The binder covers a patch of a RidA family protein where a short helix and its flanking loops present aromatic side chains and a glutamate. Beside them lie a largely nonpolar loop carrying an aspartate and a proline, and a more polar loop at the rim.

Target sequence: MAIEKKTYRSGPYQEFFAQGTLVWNILYMSGQIGIDQDGNIPADIADQMKIAYTNLQDVLAQFGADMSNIVDETYFVTDMSEFMDNAEDVYGVREAAYGSNPEVCQTLVQVLALADPNLKIEIKCTAHL

Starting design, an 87-residue helical minibinder: SKRERAYALAIRHFRNRLRWVKENPDTKPPEAIEAILLNALFFLNLLRRKLLAAGAKQKFIRQTEGLIAVGESLLREVQAKIRRARA

All structures here are computed, and every effect on binding is a judgment drawn from a structure prediction model's rating of the interface, not a measurement. Each mutant is built on the reference, the best design so far, and compared with it. Residues belong to the binder unless marked as the target's.

The first mutant combines P29->K, in a loop, with A54->R, in helix 2. Neither original residue has a steady contact with the target. The pair outperforms the starting design in silico and becomes the reference. K29 grazes target L112, and R54 forms a salt bridge with target E15, which loses its bridge to R3. Pairing charge with the glutamate may help, but neither substitution can be credited alone.

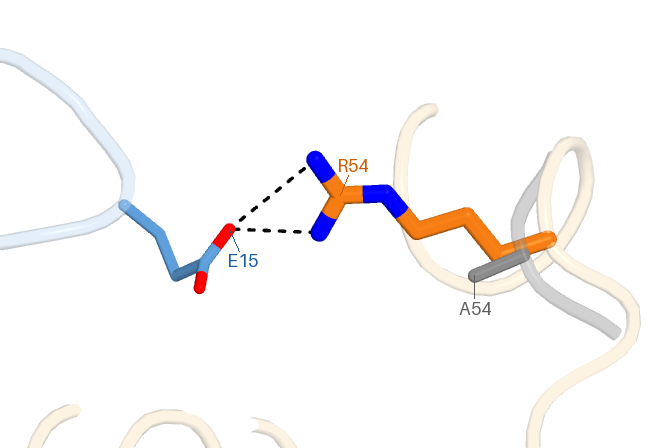
A54->R beside target E15, with the old side chain in gray, the new one in orange and the target in blue. The close-ups each come from a single predicted structure, whose polar contacts are dashed; a bond that most other predictions lack is treated as absent in the text.

Y7->F and A10->Q both fall in helix 1, where Y7 rests against target E15 and A10 just reaches target P12 and F16. In silico, this mutant underperforms by a wide margin. Q10 settles against target P12, but F7 has no steady contact, A6 leaves target Q14 and E15, and L9 leaves target P12. The larger glutamine may wedge this end of the helix away from the surface.

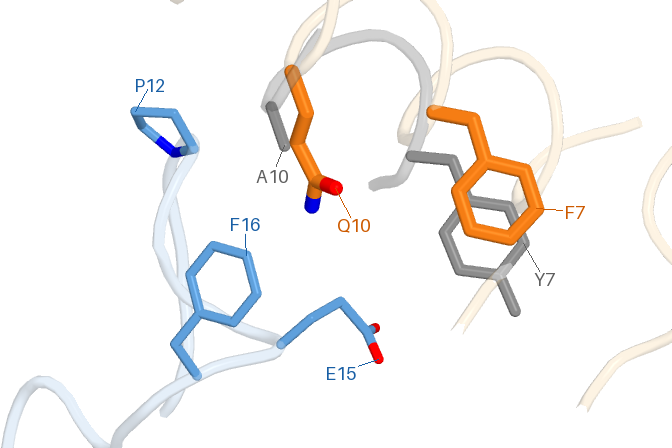
A10->Q and Y7->F with target P12, E15 and F16.

Next come V21->A in helix 1 and I36->P in helix 2. V21 brushes target P117, while I36 lies against target A113 and P117. The mutant underperforms in silico and is dropped. P36 touches target A113, A115, D116 and P117, yet A6 and Y7 lose target E15. Proline lacks a backbone hydrogen-bond donor and may distort helix 2, though the smaller residue at 21 could also contribute.

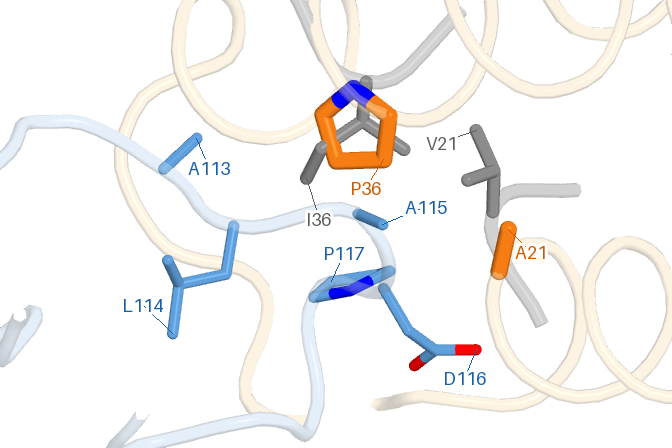
I36->P and V21->A along target residues A113 to P117.

R12->E reverses the charge of a helix 1 residue that skims target Q37, D38 and G39. The computed result is level with the reference, which stays. E12 makes no lasting contact, suggesting that this light touch on the rim contributes little.

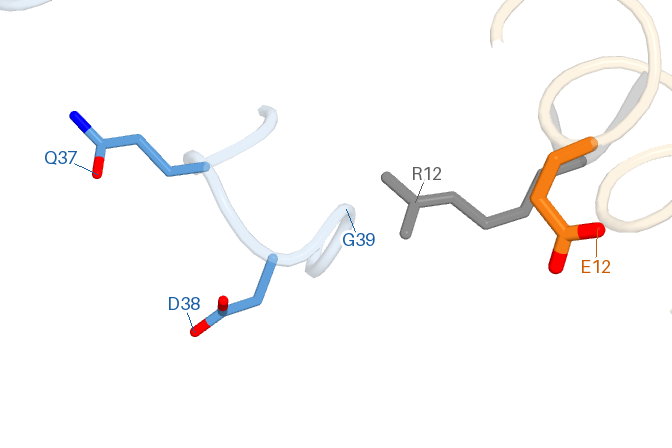
R12->E near target Q37, D38 and G39.

W20->Q in helix 1 is paired with K28->I in the loop. W20 covers target P117 and N118 and hydrogen-bonds to the latter; K28 leans on target P117 and bonds to its backbone. The mutant heavily underperforms in silico. Q20 only grazes target G39, and I28 has no steady partner. R17 gains a salt bridge to target D116 but loses its hydrogen bonds to target Y13 and A115. Loosening both holds on the proline loop probably explains the drop, with each one's share unresolved.

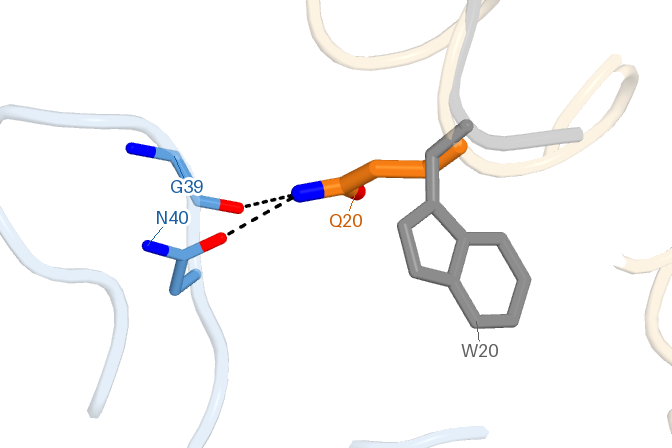
W20->Q near target G39 and N40, with the old binder superimposed on the new pose.

Y7->F returns, now with F43->Y in helix 2. Y7 contacts target E15, and F43 sits among target Y13, F16 and F17. The mutant ties in silico and is not kept. Both new rings retain those contacts, and R3 regains its bridge to target E15. Unless the substitutions offset each other, the Y7 hydroxyl is dispensable, which points toward A10->Q as the source of the earlier loss.

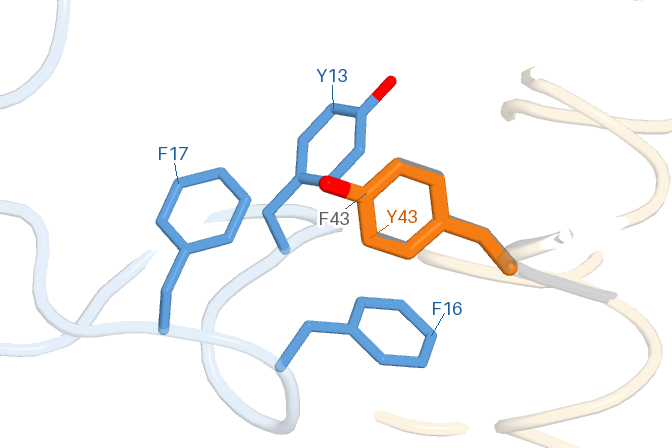
F43->Y among target Y13, F16 and F17.

W20->R, on its own, replaces the indole that lies over target P117 and N118. It outperforms the reference in silico and is carried forward. R20 still touches both residues, and adds a salt bridge to target D116, a hydrogen bond to the target G39 backbone and contact with target I41. R12 now bonds to the backbone of target Q37 and V21 closes on target P117, although K28 loses its backbone bond. Arginine seems to suit this spot because its long stem covers the proline while its charged tip reaches polar partners.

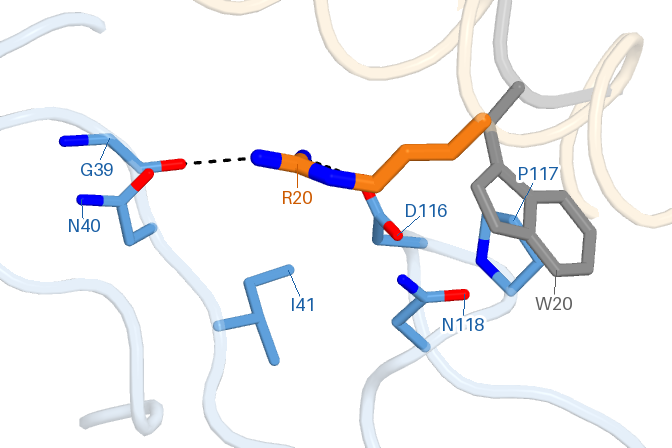
W20->R with target G39, N40, I41, D116, P117 and N118.

L9->A shortens a helix 1 side chain that rests on target G11 and P12. This mutant underperforms sharply in silico. A9 scarcely reaches target P12. Farther along the helix, R12 and R17 lose their hydrogen bonds to the target, although R17 picks up target D116 and R20 target N40. The leucine likely acts as a nonpolar anchor that helps position the whole helix.

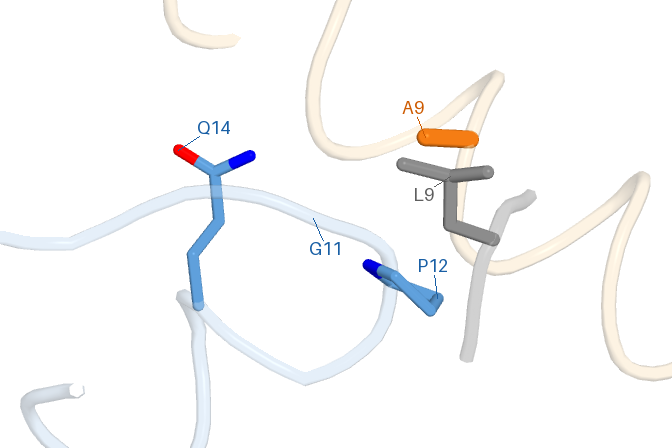
L9->A beside target G11, P12 and Q14.

In helix 2, A35->E alters a residue in faint contact with target A113. Performance in silico is essentially unchanged, so alanine stays. E35 only skims target L112 and A113, as expected of an edge position with room for a charged side chain.

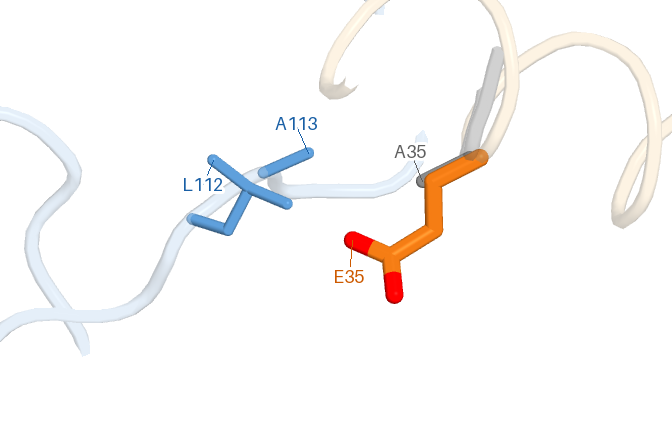
A35->E next to target L112 and A113.

R17->V and P25->F arrive together in helix 1. R17 hydrogen-bonds to target Y13 and the target A115 backbone and lies against target A115 and D116, whereas P25 has no steady contact. In silico the double mutant outperforms the reference and replaces it. V17 keeps only the contact with target D116, and F25 stays off the target. Around them, R20 presses against target D116, N24 meets target P117, and K28 recovers its bond to that proline's backbone. A compact valine may let the target loop seat more closely, or removing P25 may reshape the end of the helix; this mutant cannot separate the two.

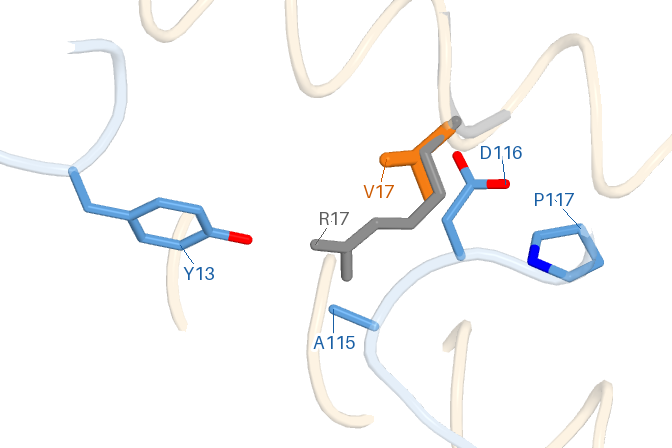
R17->V with target Y13, A115, D116 and P117.

R12->S removes the arginine that bonds to the target Q37 backbone, while L46->I changes a helix 2 residue lying on target F16. The mutant matches the reference in silico and is set aside. S12 falls out of contact, and I46 remains on target F16, which gains A10 and F14 as neighbours but loses K50. The rim hydrogen bond appears to be optional.

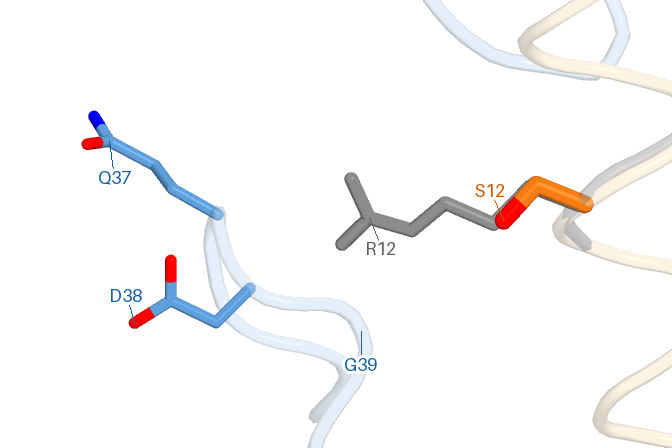
R12->S near target Q37, D38 and G39.

R12->K keeps the positive charge at the position bonded to target Q37. The prediction hardly moves, and the reference stands. K12 merely brushes target D38. With glutamate, serine and lysine all tolerated, neither charge nor length seems important here.

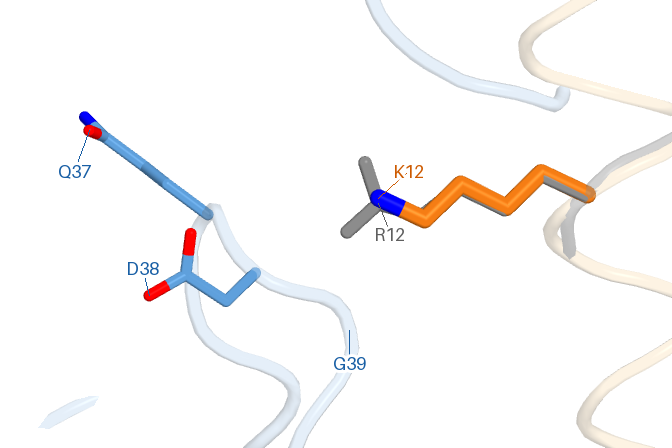
R12->K facing target Q37, D38 and G39.

L9->M puts a flexible chain in place of the leucine over target G11 and P12. The two designs are on a par in silico, and leucine is retained. M9 covers the same target residues, though R12 loses its backbone bond. Methionine presumably supplies the nonpolar reach that alanine lacks.

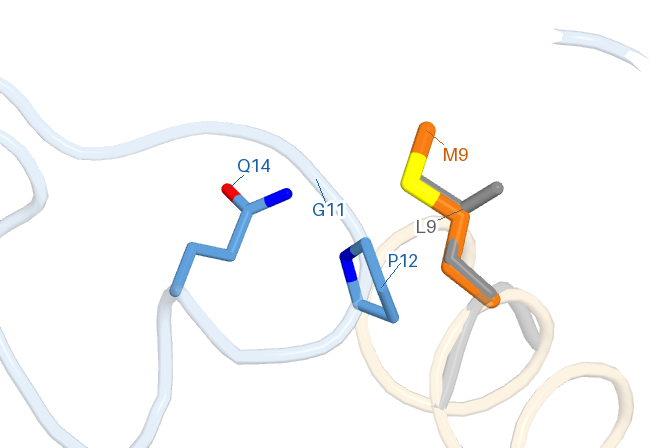
L9->M beside target G11, P12 and Q14.

V21->L enlarges a side chain that now sits against target P117. It neither outperforms nor underperforms in silico, so valine remains. L21 keeps the proline contact, while F14 gains target F16 and I36 loses target A115. The extra carbon appears to fit without adding much.

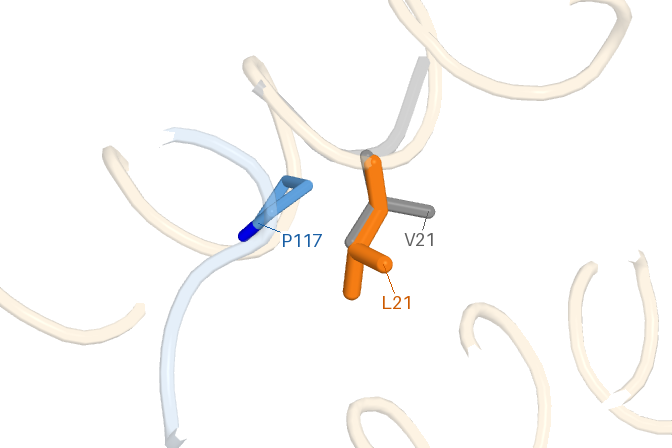
V21->L against target P117.

I36->W changes the helix 2 residue nestled against target A113, A115, D116 and P117. The mutant underperforms in silico and is discarded. W36 keeps all these neighbours and adds a hydrogen bond to the target L114 backbone, but K28 loses its bond to target P117 and A6 loses target E15. The bulky ring may shift the binder enough to outweigh its local gain. Together with the proline mutant, this suggests a need for moderate size and an undisturbed helix.

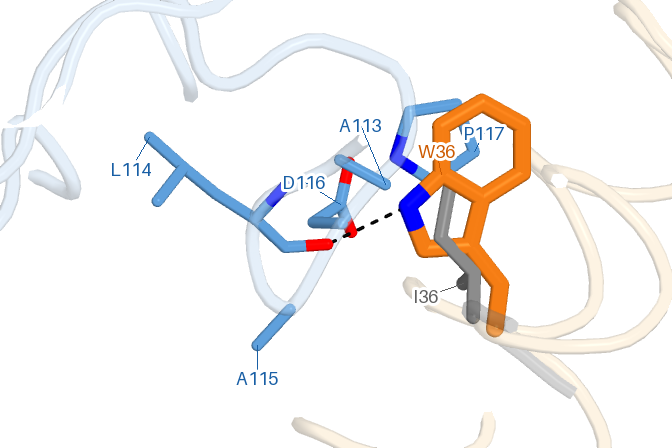
I36->W along target residues A113 to P117.

R54->Q neutralizes the residue that forms a salt bridge with target E15. No clear difference emerges in silico, and the reference keeps its arginine. Q54 has no steady target contact, so the bridge seems expendable in this background. The gain in the first mutant may therefore owe something to P29->K, although the faint contact of K29 does not explain it.

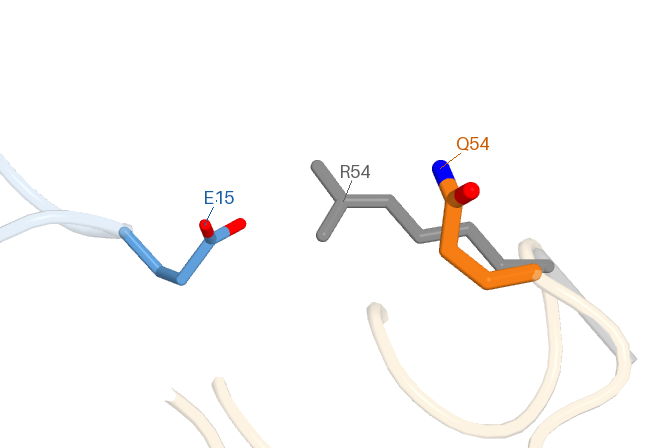
R54->Q beside target E15.

E31->I and F43->I both lie in helix 2. E31 just reaches target L112, and F43 contacts target Y13, F16 and F17. The pair comes out even in silico and is not adopted. I31 now rests on target L112, while I43 retains only target F16. A nonpolar gain at one site may balance a loss at the other, or both may matter little.

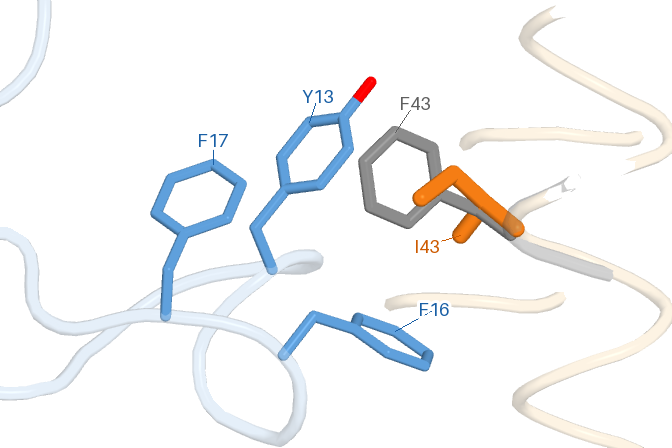
F43->I with target Y13, F16 and F17.

L9->F brings an aromatic ring to the leucine's place on target G11 and P12. The mutant performs much like the reference in silico, leaving it in place. F9 holds both contacts, so this position appears to need nonpolar bulk more than any particular shape.

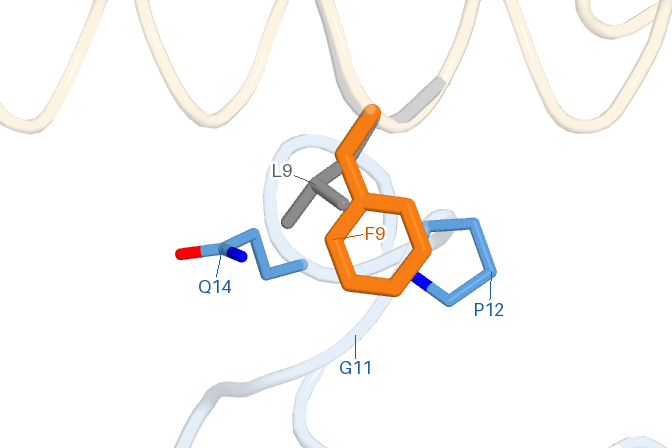
L9->F beside target G11, P12 and Q14.

R20->A is combined with L46->K. R20 bridges to target D116, bonds to the target G39 backbone and touches target I41, P117 and N118; L46 lies on target F16. In silico the result is about equal to the reference, and neither substitution is kept. A20 contacts only target P117, K28 loses its backbone bond, and K46 stays on target F16, probably through its aliphatic stem. The contacts do not explain why so much can be lost at so little cost. The advantage of R20 may depend on its surroundings, which have changed since it was introduced.

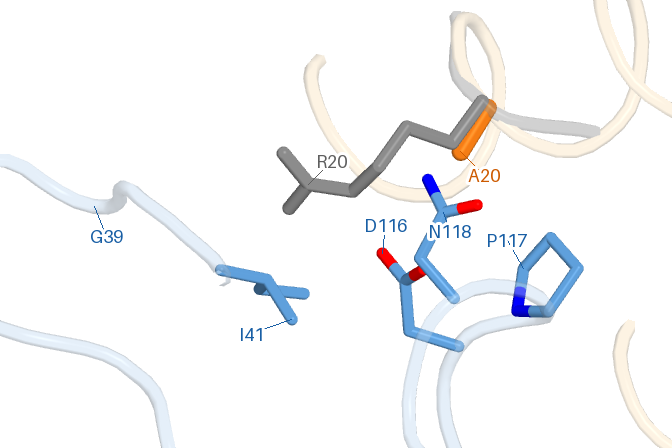
R20->A with target G39, I41, D116, P117 and N118.

The best design overall is the reference carrying R17->V, W20->R, P25->F, P29->K and A54->R. It far outperforms the starting design in silico, and its interface is predicted with confidence.

Final sequence: SKRERAYALAIRHFRNVLRRVKENFDTKKPEAIEAILLNALFFLNLLRRKLLARGAKQKFIRQTEGLIAVGESLLREVQAKIRRARA

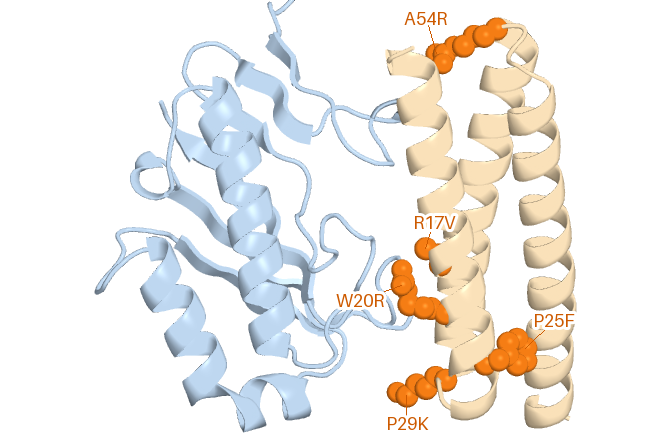
The final complex, with the target in pale blue, the binder in pale orange and the side chains that differ from the start as orange spheres.

For this target, the predictions favor nonpolar cover over its prolines P12 and P117. Binder position 9, over target G11 and P12, needs a sizeable hydrophobic side chain, with leucine, methionine and phenylalanine all serving. Position 36, against the target loop from A113 to P117, does best with isoleucine among the residues tried. Positions 20, 21, 24 and 28 surround target P117. Arginine is preferred to tryptophan at 20, where it can pair with target D116, although alanine is tolerated in a later double mutant. Valine at 17 and phenylalanine at 25 are favored as a pair.

The target's aromatic patch of Y13, F16 and F17 is covered by binder H13, F14, F43, L46, L47 and K50. The substitutions tolerated at 43 and 46, all in double mutants, keep a ring or carbon chain against target F16. The polar contacts at 12 and 54 and the edge position 35 have little predicted influence on binding. The predictions argue against shrinking position 9 to alanine, placing tryptophan at 36, or giving up the contacts of 20 and 28 together. On the less direct evidence of paired substitutions, they also disfavor proline at 36 and glutamine in place of the small alanine at 10.